Interviewer: Our starting design is a nanobody against the FAD-binding domain of Arabidopsis thaliana probable respiratory burst oxidase homolog protein I.

The nanobody is: QVQLQESGGGLVQPGGSLRLSCAASGFYFSYYEMSWVRQAPGEGREWVSTIYPGVGQTYYADSVKGRFTIARDNVKNTLYLLMDSLKSDDTAVYYCAREDGGWSLGYYWGQGTQVTVSS

The target is: SRLYTVEICKVVIYPGNVVVLRMSKPTSFDYKSGQYVFVQCPSVSKFEWHPFSITSSPGDDYLSIHIRQRGDWTEGIKKAFSVVCHAPEAGKSGLLRADVPNQRSFPELLIDGPYGAPAQD

With each chain numbered sequentially, not by an antibody scheme, how does the binder sit?

Designer: Every structure and outcome here is a computed prediction, plausible but unconfirmed by experiment. The binder lies across the target's strands. Its CDR2 residues Tyr52, Gln57 and Tyr59 gather around target His66, while framework Trp47 rests against target Tyr14 and nearby loops. Glu33 in CDR1 forms salt bridges with target Lys10 and Arg22, and Glu99 in CDR3 pairs with target Arg97.

Interviewer: Round one is Y59L/W103Y. Binder Tyr59 contacts target Tyr14 and Val18 and hydrogen-bonds to His66, while Trp103 leans on target Val100. Should this variant bind worse than the start?

Designer: Yes, it is predicted to bind far worse, so we keep the start. No reliable pose emerges. Losing the tyrosine's ring and hydroxyl could be responsible, but this round cannot separate the mutations.

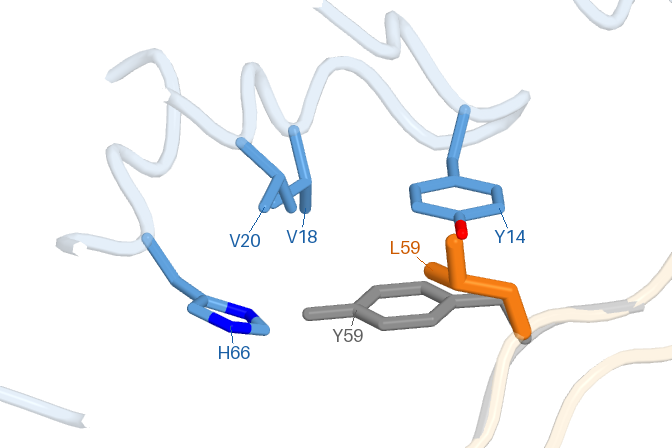
Y59L is overlaid on the earlier pose near target Tyr14, Val18 and His66, with the old side chain gray, the new one orange and target residues blue. Throughout, dashed lines are the polar contacts of just the one model drawn; the text follows the consensus of the predictions, so the two can differ.

Interviewer: Next is W103P/L105F, in CDR3. Trp103 has that Val100 contact, and Leu105 only grazes target Arg97. Do we lose affinity?

Designer: No, we gain predicted affinity, and this becomes the best design so far. Pro103 makes little contact, but Phe105 settles against target Lys10, Arg97 and Asp99, and binder Glu99 gains a salt bridge to target Arg22. Lysine and arginine have long hydrocarbon stems, which may suit a broad ring, though either mutation could contribute.

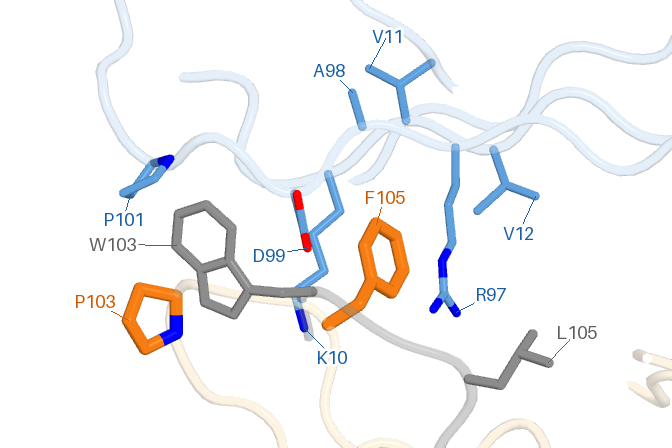
W103P/L105F is shown near target Lys10, Arg97, Asp99 and Pro101, with the old binder laid onto the new pose.

Interviewer: G101D/F105D replaces that ring and a glycine with no stable contact. Is it correct to say this outperforms the best design so far?

Designer: No, it is predicted to underperform badly and is dropped. The pose shifts, and binder Ala61 loses its contact with target Ser93. Asp105 still meets target Arg97 but sits near target Asp99, which Asp101 also brushes. Repulsion between like charges probably compounds the loss of the ring.

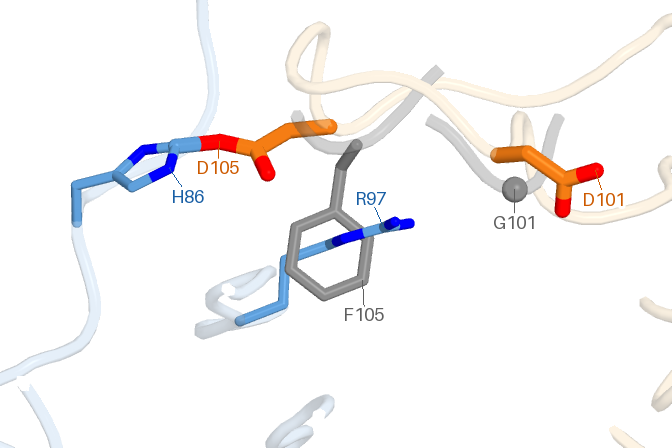
G101D/F105D is shown near target His86 and Arg97, with the old binder laid onto the new pose.

Interviewer: Binder Tyr52 hydrogen-bonds to target Tyr14 and touches Val20 and His66. Glu99 now pairs with target Lys10 and Arg22. Describe the change in predicted affinity from Y52V/E99W.

Designer: Predicted affinity falls sharply, and we keep neither. The binder has no dependable placement. Valine cannot make the tyrosine's hydrogen bond, and tryptophan puts uncharged bulk beside basic residues, so either could be at fault.

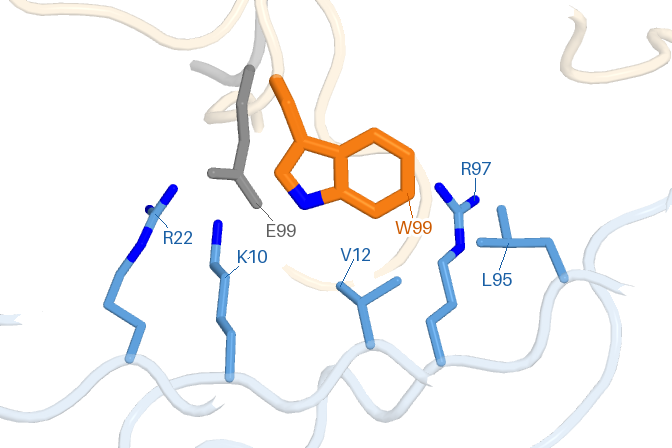
E99W is overlaid on the earlier pose near target Lys10, Arg22 and Arg97.

Interviewer: Tyr31 in CDR1 just skims target Ser57 and Asp60. Gain, loss or no change from Y31S?

Designer: A predicted gain, so Ser31 joins the best design so far. It makes no lasting contact with the target, and the contacts do not explain the improvement.

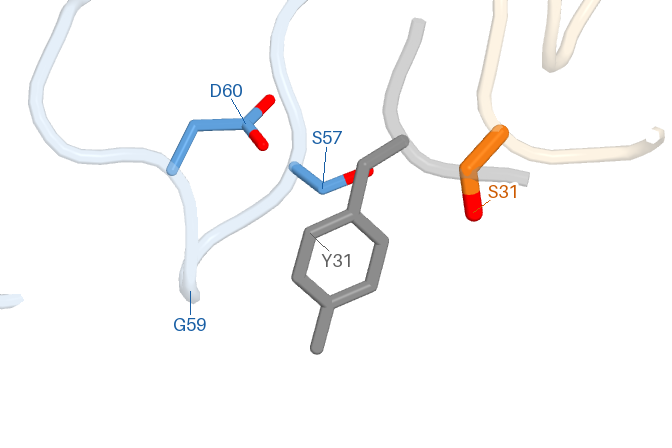
Y31S is shown near target Ser57, Gly59 and Asp60.

Interviewer: The backbone of binder Ser104 hydrogen-bonds to target Lys10, while Gly106 has no regular partner. Suppose S104A/G106Q were present. Would this be a poorer binder?

Designer: No, it is predicted to be a better one, and both mutations carry forward. Ala104 keeps the backbone bond, and Gln106 makes no steady contact. They might favor a suitable loop shape, but their contacts offer no clear reason.

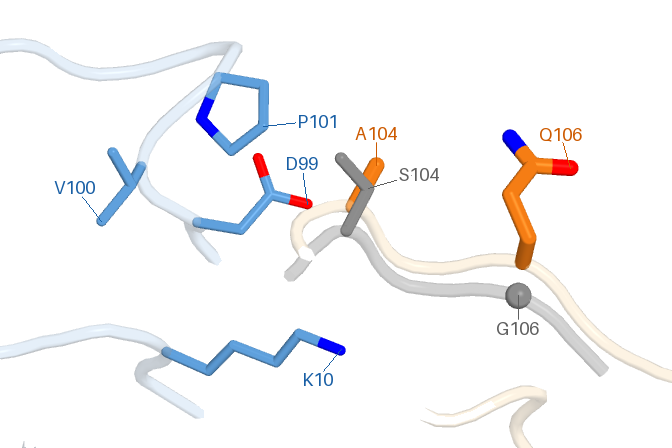
S104A/G106Q is shown near target Lys10, Asp99, Val100 and Pro101.

Interviewer: Q57E/A104T changes that alanine and the glutamine resting on target His66. Should it bind worse than the best design so far?

Designer: Yes, the prediction is worse, so we set it aside. Glu57 still rests on His66, but Thr104 loses the backbone bond to target Lys10, and binder Pro103 loses a contact it now has with target Pro101. Threonine's branched side chain may disturb the loop, although the new charge at 57 could also matter.

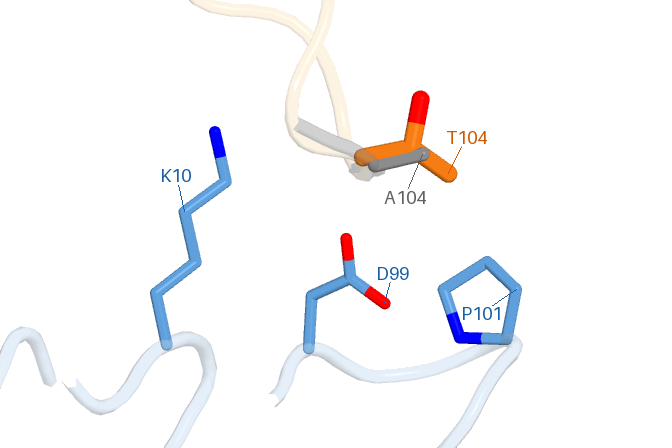
A104T is shown near target Lys10, Asp99 and Pro101.

Interviewer: Take that proline, lying against target Pro101. If we make P103A alone, do we lose affinity?

Designer: Yes, predicted affinity falls, and proline stays. Ala103 only brushes target Lys10 and Asp99. Proline probably offers both a small nonpolar surface and a restrained backbone that helps hold CDR3 in place.

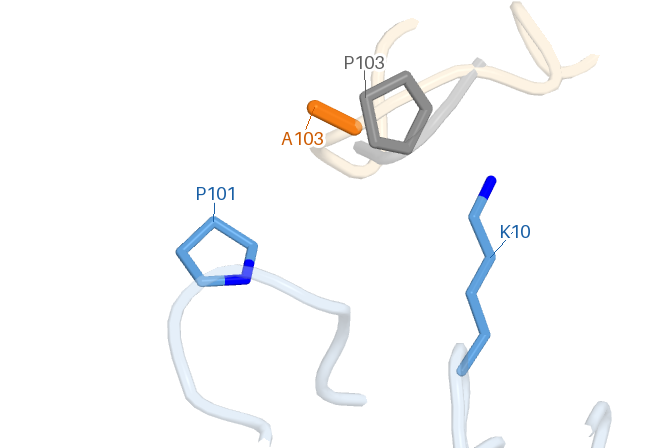
P103A is shown near target Lys10 and Pro101.

Interviewer: Now Y59L comes alone, replacing the tyrosine against target Tyr14, Val18 and His66. Does it outperform the best design so far?

Designer: No, it underperforms by a wide predicted margin, so Tyr59 stays. Again there is no trustworthy pose, and this time one mutation is enough. Hydrophobicity alone seems insufficient here: the site probably needs the flat ring, the hydrogen bond to His66, or both.

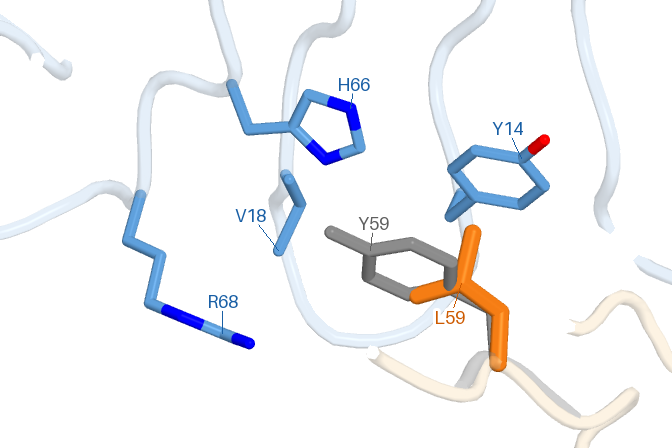
Y59L is overlaid on the earlier pose near target Tyr14, Val18, His66 and Arg68.

Interviewer: Binder Phe105 now contacts target Lys10, Val12, Arg97, Ala98 and Asp99, with a backbone hydrogen bond to Asp99. Glu99 still bridges target Lys10 and Arg22. How does predicted affinity change with E99D/F105Y?

Designer: Predicted affinity falls steeply, and neither is kept. Binder Asp99 retains the salt bridges, but Tyr105 lacks the Val12 and Ala98 contacts and the backbone bond. Binder Gly102 and Ala104 lose their backbone bonds to target Lys10, and Pro103 leaves target Pro101. Preserving charge and aromatic character apparently does not preserve the loop's fit.

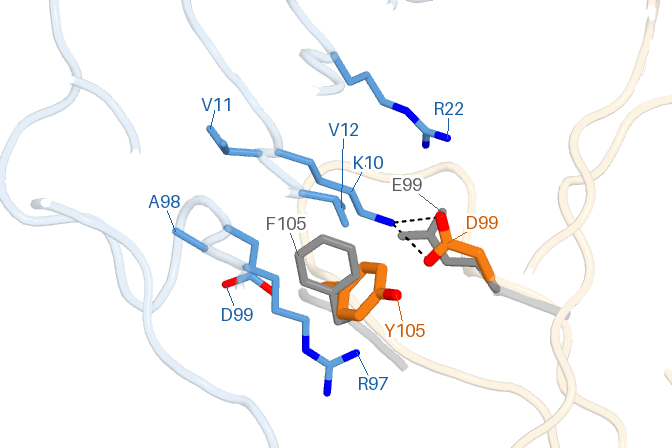
E99D/F105Y is shown near target Lys10, Val12, Arg22, Arg97 and Asp99.

Interviewer: F105L returns that same ring, between target Lys10 and Arg97, to the starting leucine. Gain, loss or no change?

Designer: A large predicted loss, so we keep Phe105. Leucine merely grazes target Asp99. Binder Glu33 gains a salt bridge to target Lys10, but binder Glu99, Gly102 and Pro103 lose their links to target Arg22, Lys10 and Pro101, respectively. This isolates the phenylalanine's importance and suggests that it anchors the surrounding loop.

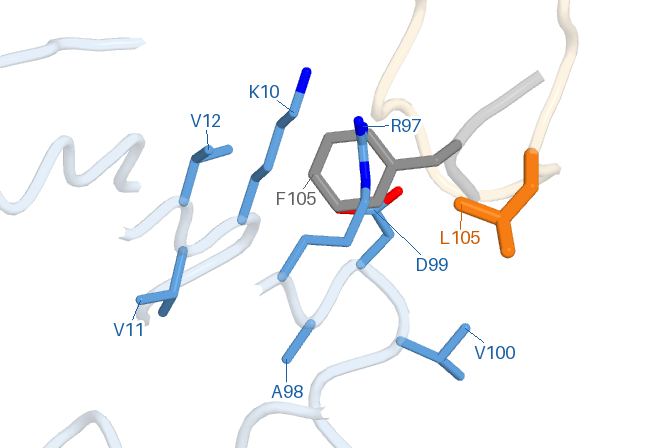
F105L is shown near target Lys10, Val12, Arg97 and Asp99.

Interviewer: Suppose F105Y alone were present at that site. Would the binder be poorer?

Designer: Yes, it is predicted to be poorer, and phenylalanine stays. Tyr105 keeps much of the packing and hydrogen-bonds to the backbone of target Val11 and Ala98, but it loses Val12, and the neighboring contacts change as they do with leucine. Accommodating the hydroxyl may cost more than its bonds repay. The loss is smaller than with E99D/F105Y, suggesting that shortening Glu99 adds harm in that pair.

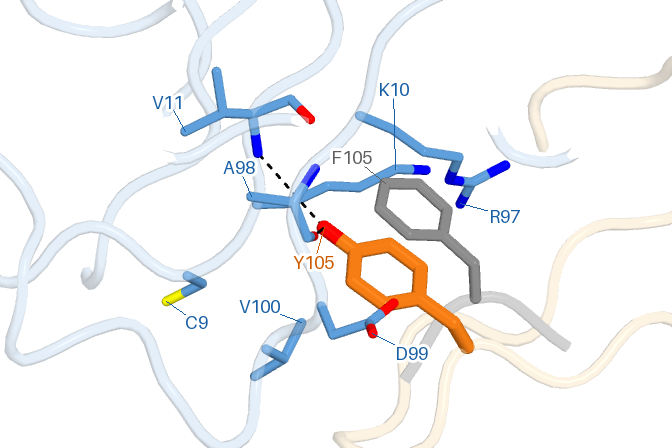
F105Y is shown near target Lys10, Val11, Arg97 and Ala98.

Interviewer: Binder Gly102 bonds through its backbone to target Lys10, and Pro103 meets target Pro101. Should G102Q/P103Q bind worse than the best design so far?

Designer: Yes, it is expected to bind worse and is not kept. Gln102 only skims target Asp61, and Gln103 finds no steady partner. Binder Glu33 picks up target Lys10 and Ala104 leans on target Asp99, but Ala104 and Phe105 lose their backbone bonds. Flexible glycine beside rigid proline may allow a turn that glutamines reproduce poorly.

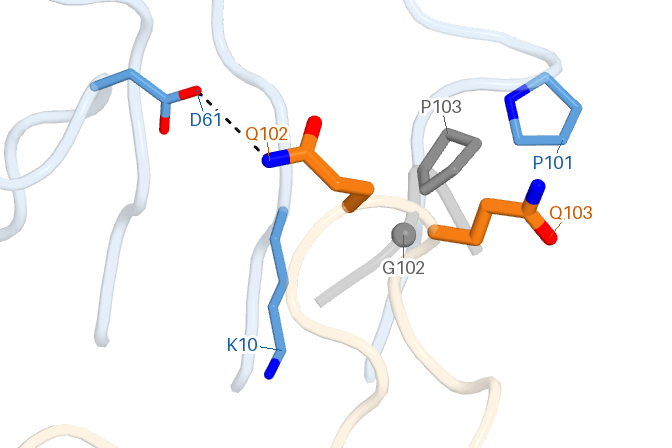
G102Q/P103Q is shown near target Lys10, Asp61 and Pro101.

Interviewer: Y59Q/F105Q changes the ring beside target His66 and the ring beside target Lys10 and Arg97. Do we lose affinity?

Designer: Yes, predicted affinity falls a long way, so both rings stay. No convincing pose is found. Glutamine can hydrogen-bond but presumably cannot replace broad aromatic packing, though we cannot divide the blame here.

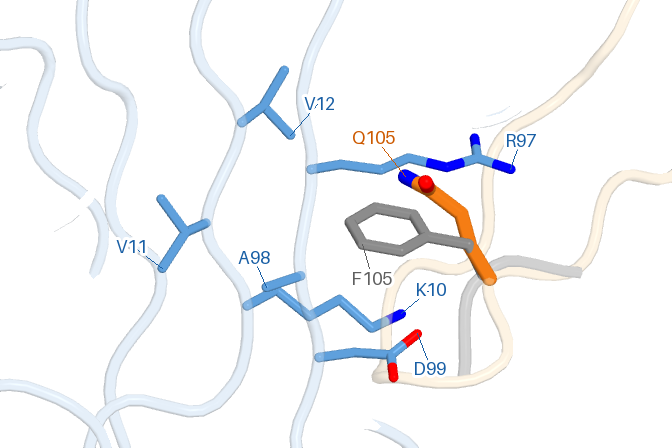
F105Q is overlaid on the earlier pose near target Lys10, Val12, Arg97 and Asp99.

Interviewer: Consider Y59M/A104R, where Tyr59 meets target Tyr14, Val18 and His66, and Ala104 bonds to target Lys10. Is it correct that this outperforms the best design so far?

Designer: No, it is predicted to do far worse and is dropped. Its placement is too uncertain to read contacts from. Methionine, like leucine and glutamine, lacks tyrosine's ring and hydroxyl, and arginine may add crowding or repulsion near Lys10.

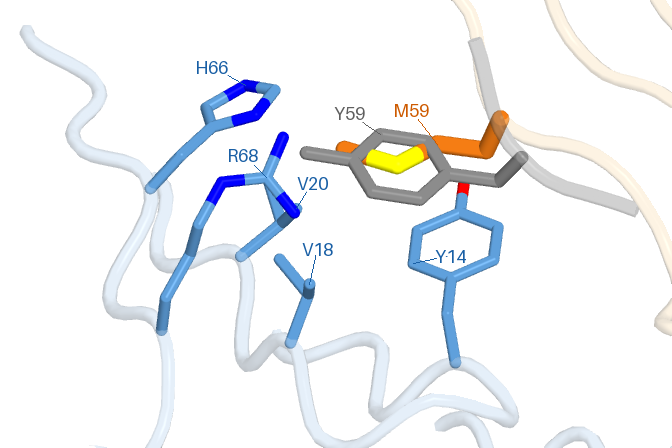
Y59M is shown near target Tyr14, Val18, Val20 and His66.

Interviewer: Binder Glu33 pairs with target Arg22, and Gln57 lies against target His66. Describe the change from E33I/Q57G.

Designer: Predicted affinity falls heavily, and neither carries forward. There is no well-defined pose. Isoleucine cannot form the salt bridge, while glycine removes a side chain and may loosen CDR2. Either could explain the loss.

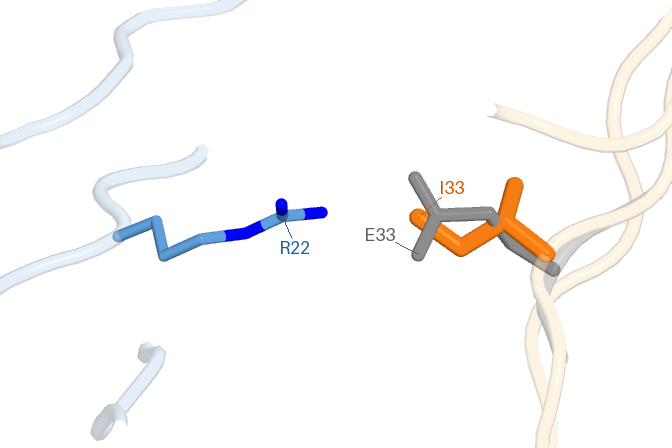
E33I is overlaid on the earlier pose near target Arg22.

Interviewer: Which design is best overall?

Designer: The one from round six, carrying Y31S/W103P/S104A/L105F/G106Q. It is predicted to bind far better than the start, with a confidently modelled interface.

Its sequence is: QVQLQESGGGLVQPGGSLRLSCAASGFYFSSYEMSWVRQAPGEGREWVSTIYPGVGQTYYADSVKGRFTIARDNVKNTLYLLMDSLKSDDTAVYYCAREDGGPAFQYYWGQGTQVTVSS

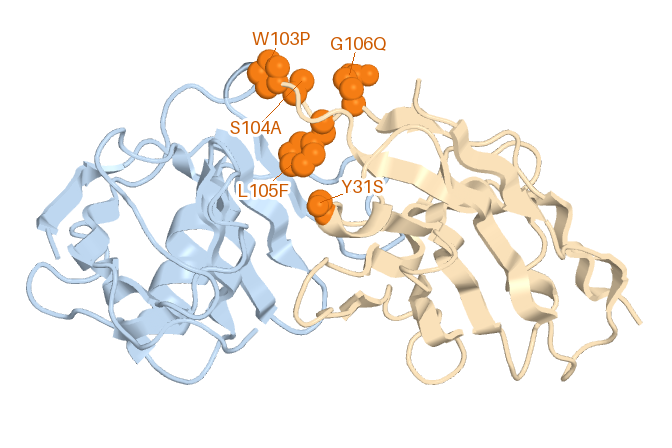
The whole final complex shows the target in pale blue and the binder in pale orange, with side chains that differ from the start as orange spheres.

Interviewer: What does this target want from a binder?

Designer: The predictions favor aromatic packing supported by acidic side chains. Binder Tyr59 suits the patch around target Tyr14 and His66, alongside Tyr52 and Trp47. At binder position 105, phenylalanine fits against target Lys10, Val12 and Arg97 through Asp99 better than leucine or tyrosine does. Glutamates at 33 and 99 complement target Arg22 and Lys10. The evidence is firmest for 59 and 105, since 33, 52 and 99 change only in paired mutations and 47 is never varied.

They also favor a compact Gly102, Pro103 and Ala104 turn that presents its backbone to target Lys10, and serine over tyrosine at peripheral position 31. They argue against removing the interface rings, placing negative charge beside target Asp99, or enlarging the residues of that turn. Even added hydrogen bonds can be a poor trade when the rest of the loop loses its fit.